The target is glucosamine 6-phosphate N-acetyltransferase.

Target sequence: MSPACGMLLDETPLFEPALLQELDWSSKTVSFSPPISPSQPGEGLVLRPLCTADFNRGFYKVLSQLTTVGDVTPEQFIKKFEHMKKTGDYYVIVVEDTNLGQIVATATLITEHKFIHSCAKRGRVEEVVVSDVCRGKQLGKLLVSTLTLLSKKLDCYKITLECAPKNVAFYTKFSYSASDETYMQCRFFD

Starting antibody Fv, with heavy (HC) and light (LC) chains each numbered sequentially: VH: EVQLVESGAEVVKPGASVKMSCKASGYSITSGILHWIKQTPGQGLEWIGAIRPAFLIISYTQKFKVKATLTSDKSSSTAYMQLSSLTSEDSAVYFCARFEIRQRIYDFYWGQGTSVTVSS VL: DIVMTQSPASLTVSLGQRATISCRASKSLDYNDITLLHWYQQRPGQPPKLLIYLASNLASGVPARFNGSGSGTDFTLNIHPVEEEDAATYYCQHFQVFSSTFGSGTKLEIK

All structures and binding effects described here are computed, not measured.

The first variant is HC F55T, in CDR-H2, where the phenylalanine rests against target E11, P13, R48, P49 and C51. Predicted affinity falls sharply, and the complex can no longer be modelled with confidence. A small, polar threonine probably cannot cover the surface that the ring spans. The starting sequence remains the working design.

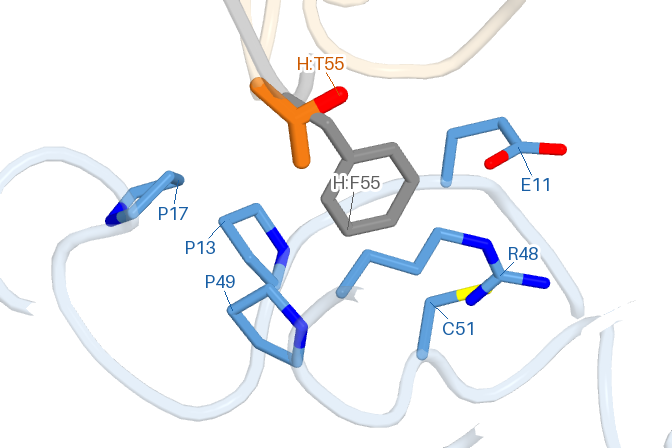
HC F55T with target E11, P13, P17, R48, P49 and C51; close-ups show the old side chain in gray, the new one in orange and target residues in blue. In every panel, a dashed line is a polar contact in that particular model; the text goes by what most predictions agree on, which may be fewer bonds.

HC F55L/Y106I changes the same phenylalanine along with a CDR-H3 tyrosine that grazes target L100. Predicted binding is about the same, and neither mutation is kept. The leucine reaches only target E11 and R48, and the isoleucine makes no lasting contact. Elsewhere, HC L56 meets target P17 and HC E100 forms a salt bridge with target R57, although HC R102 also nears that positive charge. These gains may offset the smaller footprint of leucine.

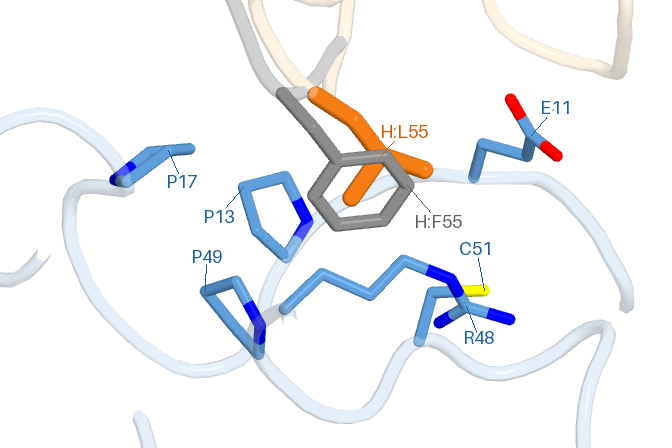
HC F55L with target E11, P13, P17, R48, P49 and C51.

LC Y31F removes the hydroxyl from a CDR-L1 tyrosine that hydrogen-bonds to target D97 and lies against D97, N99 and L100. Predicted affinity holds level, and the tyrosine stays. The phenylalanine only brushes target L100, so the hydrogen bond appears dispensable here, though the contacts do not explain why losing so much costs so little.

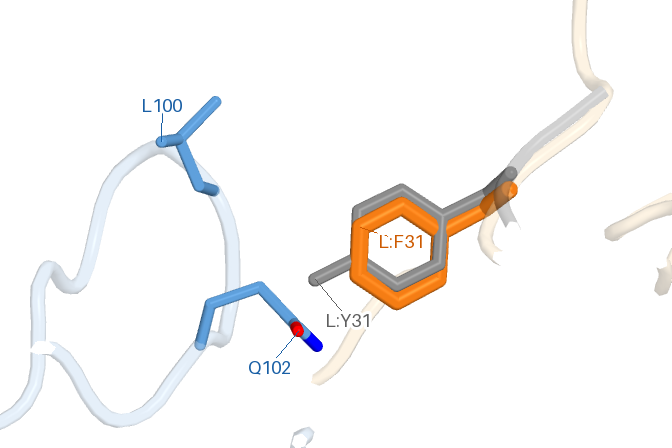
LC Y31F with target L100 and Q102, the old binder superposed on the new pose.

LC Q96T/V97P alters neighbors in CDR-L3: the glutamine contacts target N99 and the valine target T98. The pair is predicted to strengthen binding and enters the working design. The threonine makes only glancing contact with target N99, the proline stays against T98, and HC R104 now reaches target L100. Proline restricts the backbone and might hold the loop in a useful shape, but neither mutation can be credited alone.

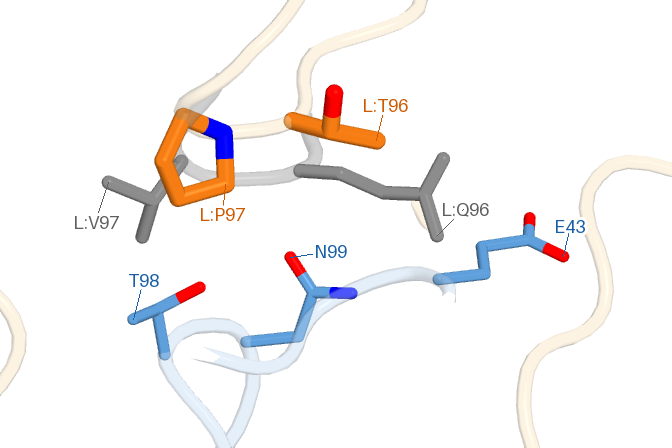
LC Q96T/V97P with target E43, T98 and N99.

HC R104Y replaces the CDR-H3 arginine that now lies against target L100. There is no appreciable change in predicted affinity, so the arginine is retained. The tyrosine contacts target L100 and Q102, and its backbone hydrogen-bonds to that of L100. Either long side chain seems able to cover this part of the target loop.

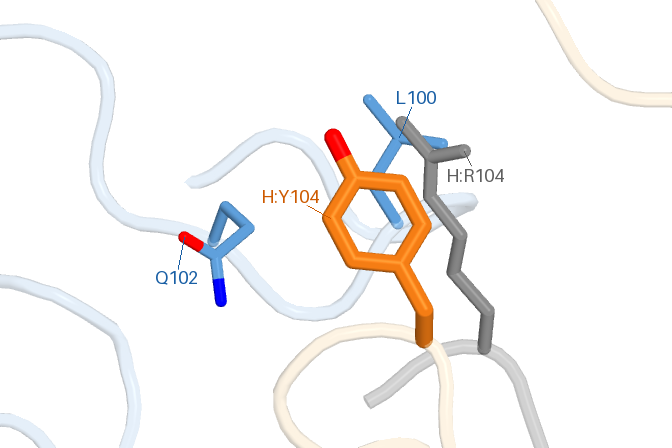
HC R104Y with target L100 and Q102.

LC Y31F/L36I changes the tyrosine bonded to target D97 together with a CDR-L1 leucine that touches target N99. The result is neutral for predicted binding and is not carried forward. The pose shifts, placing the phenylalanine against target L100 and Q102 and leaving the isoleucine without a stable partner. HC R104 and LC I34 leave target L100, and HC L56 loses a backbone hydrogen bond to target Q21. In apparent compensation, HC S31 meets target D10 and forms a backbone hydrogen bond with E11, which HC I33 also touches.

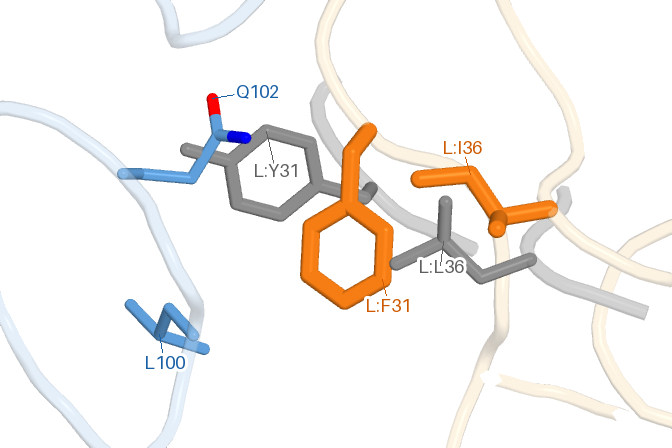
LC Y31F/L36I with target L100 and Q102, the old binder superposed on the new pose.

LC Y31I puts a branched aliphatic side chain in place of the ring that covers target D97, N99 and L100. This brings a large predicted loss and is set aside. The isoleucine contacts target L100 and Q102 in a shifted pose, with much the same gains at HC S31 and I33 as in the preceding variant. The HC L56 hydrogen bond and HC R104 contact again disappear, and HC A54 also leaves target E11. Since phenylalanine is tolerated, the missing aromatic ring is a likelier cause than the missing hydroxyl.

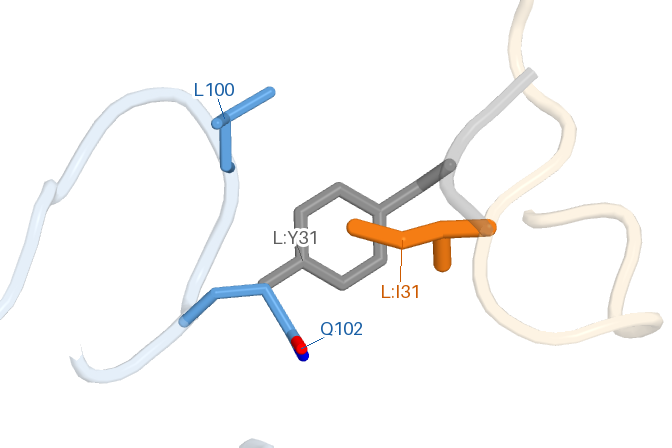
LC Y31I with target L100 and Q102, the old binder superposed on the new pose.

HC S31D adds a negative charge in CDR-H1, where the serine just reaches target E11. Predicted affinity rises, and the aspartate joins the working design. It makes only marginal contact with target D10 and E11, both acidic themselves, so the contacts do not explain the gain.

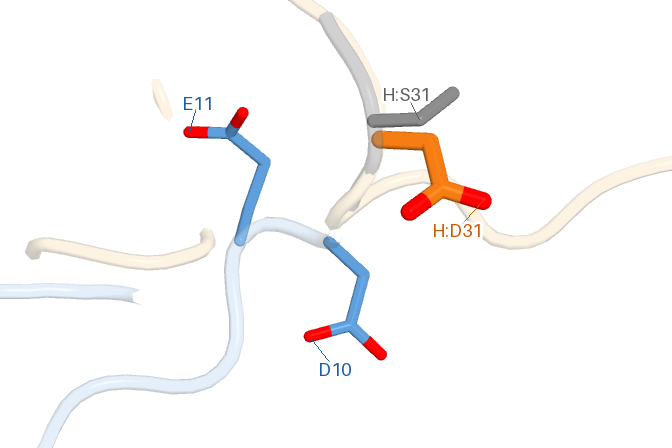
HC S31D with target D10 and E11.

LC F98Y adds a hydroxyl to a CDR-L3 ring lying against target V46 and T98. The variant is predicted to bind about as well, and the phenylalanine stays. Tyrosine touches the same residues without a new hydrogen bond to the target, suggesting that the ring does the work in both cases.

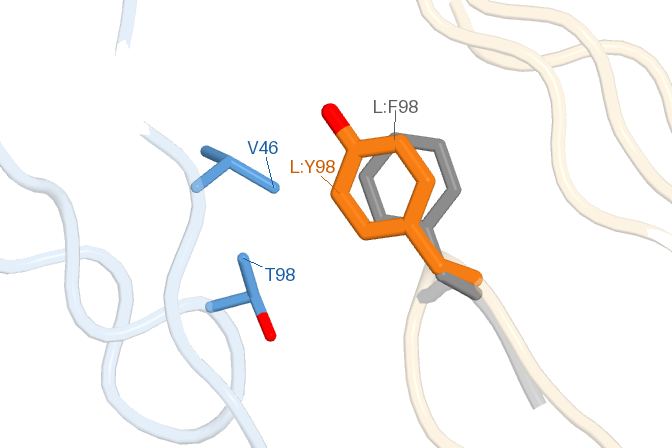
LC F98Y with target V46 and T98.

HC A54N enlarges a CDR-H2 alanine that sits against target E11. It is predicted to weaken binding and is dropped. The asparagine touches target P13 as well as E11, but HC R102 loses contact with target A53. The amide may crowd this spot, or be partly buried without a hydrogen bond to repay the cost.

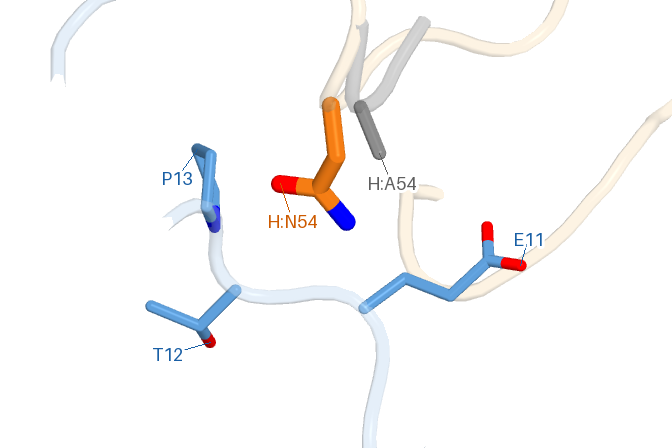
HC A54N with target E11, T12 and P13.

LC Y31I is tried again, now with HC D31 present; the tyrosine still bonds to target D97 and covers N99 and L100. Predicted affinity falls, and the working design is unchanged. The isoleucine touches only target N99. HC I57 gains contact with target R48, but LC I34 leaves target L100, LC L36 leaves target N99 and HC R102 leaves target A53. The ring may help seat its CDR-L1 neighbors on the target loop.

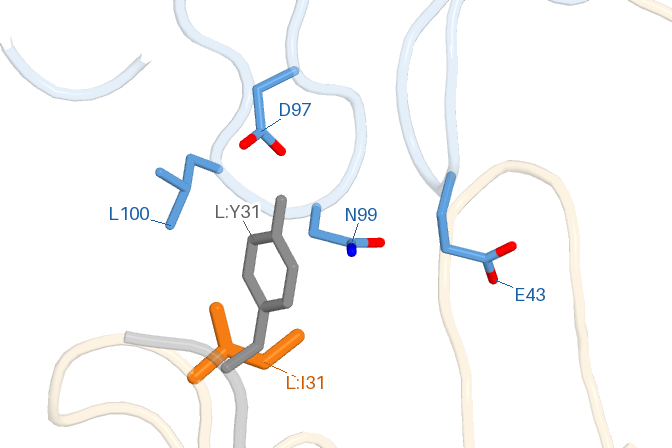
LC Y31I with target E43, D97, N99 and L100.

LC P97W swaps the compact proline beside target T98 for tryptophan. The variant is predicted to bind worse, so the proline stays. Tryptophan reaches target R57, T98 and G101 and makes a backbone hydrogen bond with T98, but the pose moves. HC R102 loses target A53 and its hydrogen bond to the L9 backbone, while HC R104 loses its bond to the target T98 backbone. Like charges also approach: HC D31 nears target D10, and HC R102 nears target R57. The bulky ring probably gains its contacts by displacing more useful ones.

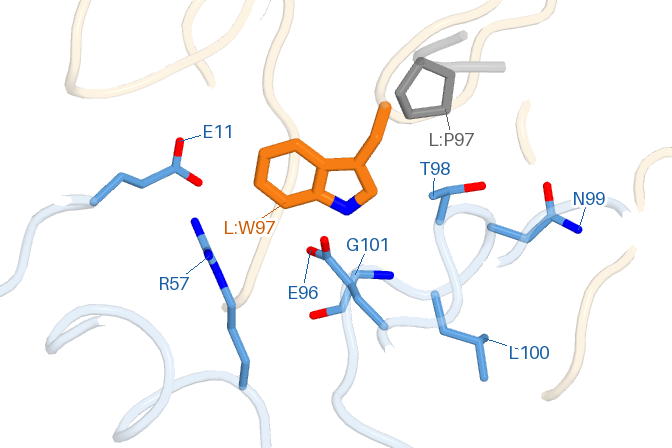
LC P97W with target E11, R57, E96, T98, N99, L100 and G101.

LC T96E lengthens and charges the CDR-L3 residue that rests against target N99. This yields a predicted gain and becomes part of the working design. The glutamate keeps that contact and adds a hydrogen bond to target N99. A carboxylate is a good acceptor for an asparagine amide, which plausibly outweighs its proximity to the like charge of target E43.

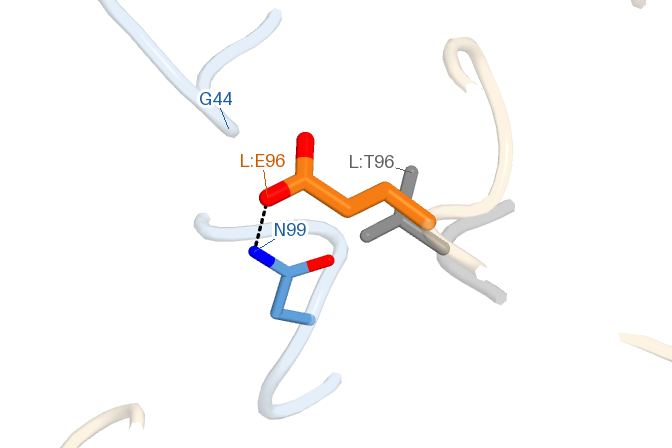
LC T96E with target G44 and N99.

HC L56Y with LC Y31R changes a CDR-H2 leucine lying against helical target residues P17 and A18, and the tyrosine that covers target D97, N99 and L100. Together they are predicted to weaken binding, and neither is kept. HC Y56 retains the leucine's contacts and hydrogen-bonds to target E16, with a backbone bond to Q21. LC R31 forms a salt bridge with target E43 but abandons the tyrosine's partners, and LC I34 leaves target L100. Losing the LC ring would fit the isoleucine results, though this variant cannot separate the two mutations.

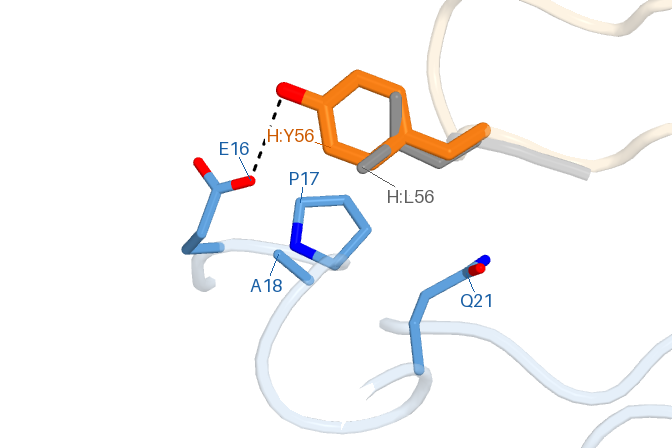
HC L56Y with target E16, P17, A18 and Q21.

HC F55L is now made alone, replacing the ring that spans target E11, P13, R48, P49 and C51. Predicted affinity drops steeply, and the phenylalanine is retained. Leucine touches only target R48, HC L56 leaves target A18, and HC R102 loses target A53 and its bond to the L9 backbone. Hydrophobicity alone seems insufficient here. The earlier neutral result had a different background, included HC Y106I and gained contacts elsewhere, any of which could have masked the cost.

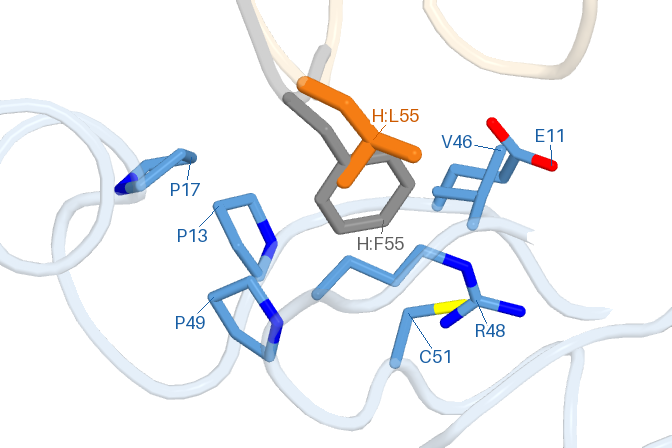
HC F55L with target E11, P13, P17, V46, R48, P49 and C51.

LC N32W enlarges a CDR-L1 asparagine that touches target L100. Predicted binding is essentially unchanged, and the mutation is not adopted. Tryptophan contacts target V133 as well as L100, so there appears to be room for bulk, with little reward for it.

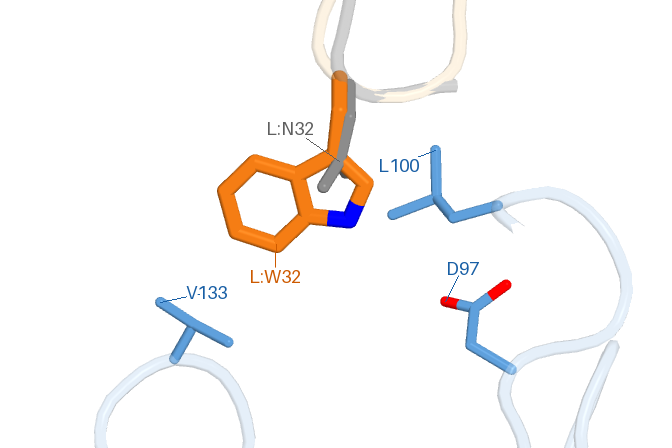
LC N32W with target D97, L100 and V133.

LC Y31T substitutes a small hydroxyl-bearing residue for the tyrosine that bonds to target D97 and lies along N99 and L100. The predicted loss is large, and the tyrosine stays. Threonine makes no persistent target contact, and LC I34 again leaves target L100. A hydroxyl on so short a side chain apparently cannot stand in for the ring.

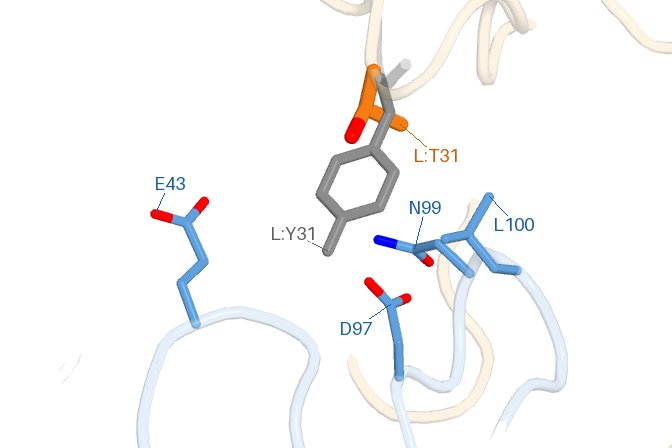
LC Y31T with target E43, D97, N99 and L100.

The best design overall carries HC S31D and LC Q96E/V97P, with the glutamate reached by way of threonine. It is predicted to bind far better than the starting design, and its interface is modelled with confidence.

Final sequence: VH: EVQLVESGAEVVKPGASVKMSCKASGYSITDGILHWIKQTPGQGLEWIGAIRPAFLIISYTQKFKVKATLTSDKSSSTAYMQLSSLTSEDSAVYFCARFEIRQRIYDFYWGQGTSVTVSS VL: DIVMTQSPASLTVSLGQRATISCRASKSLDYNDITLLHWYQQRPGQPPKLLIYLASNLASGVPARFNGSGSGTDFTLNIHPVEEEDAATYYCQHFEPFSSTFGSGTKLEIK

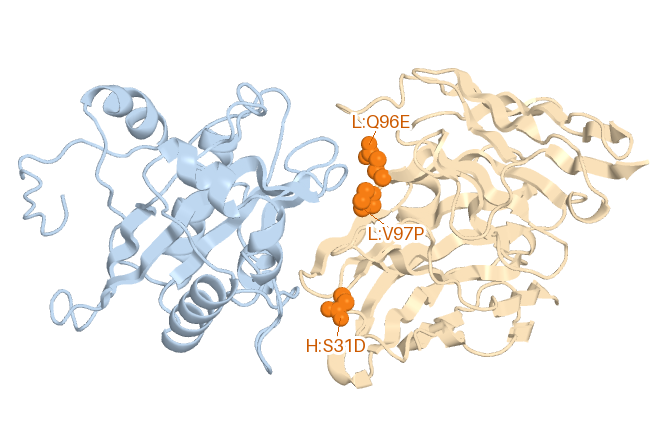
The final complex, with the target in pale blue, the binder in pale orange and side chains that differ from the start as orange spheres.

The predictions favor a binder with an aromatic ring on each of two target patches. HC F55 covers target E11, P13, R48, P49 and C51, best flanked by a small residue at HC 54. LC Y31 covers target D97, N99 and L100, where phenylalanine is also tolerated. Along that same loop, the models favor glutamate at LC 96 to hydrogen-bond with target N99, and compact proline at LC 97 against target T98. Aspartate at HC 31 is favored for reasons that remain unclear.

Modelled support comes from HC R52, which forms salt bridges with target E11 and E96, and HC R102, which bonds to the target L9 backbone; neither was varied. HC 104, LC 32 and LC 98 accept the aromatic replacements tried without predicted benefit. The predictions argue against non-aromatic residues at HC 55 or LC 31, and against bulk at HC 54 or LC 97 that adds local contacts while loosening the hold of CDR-H3 on the target.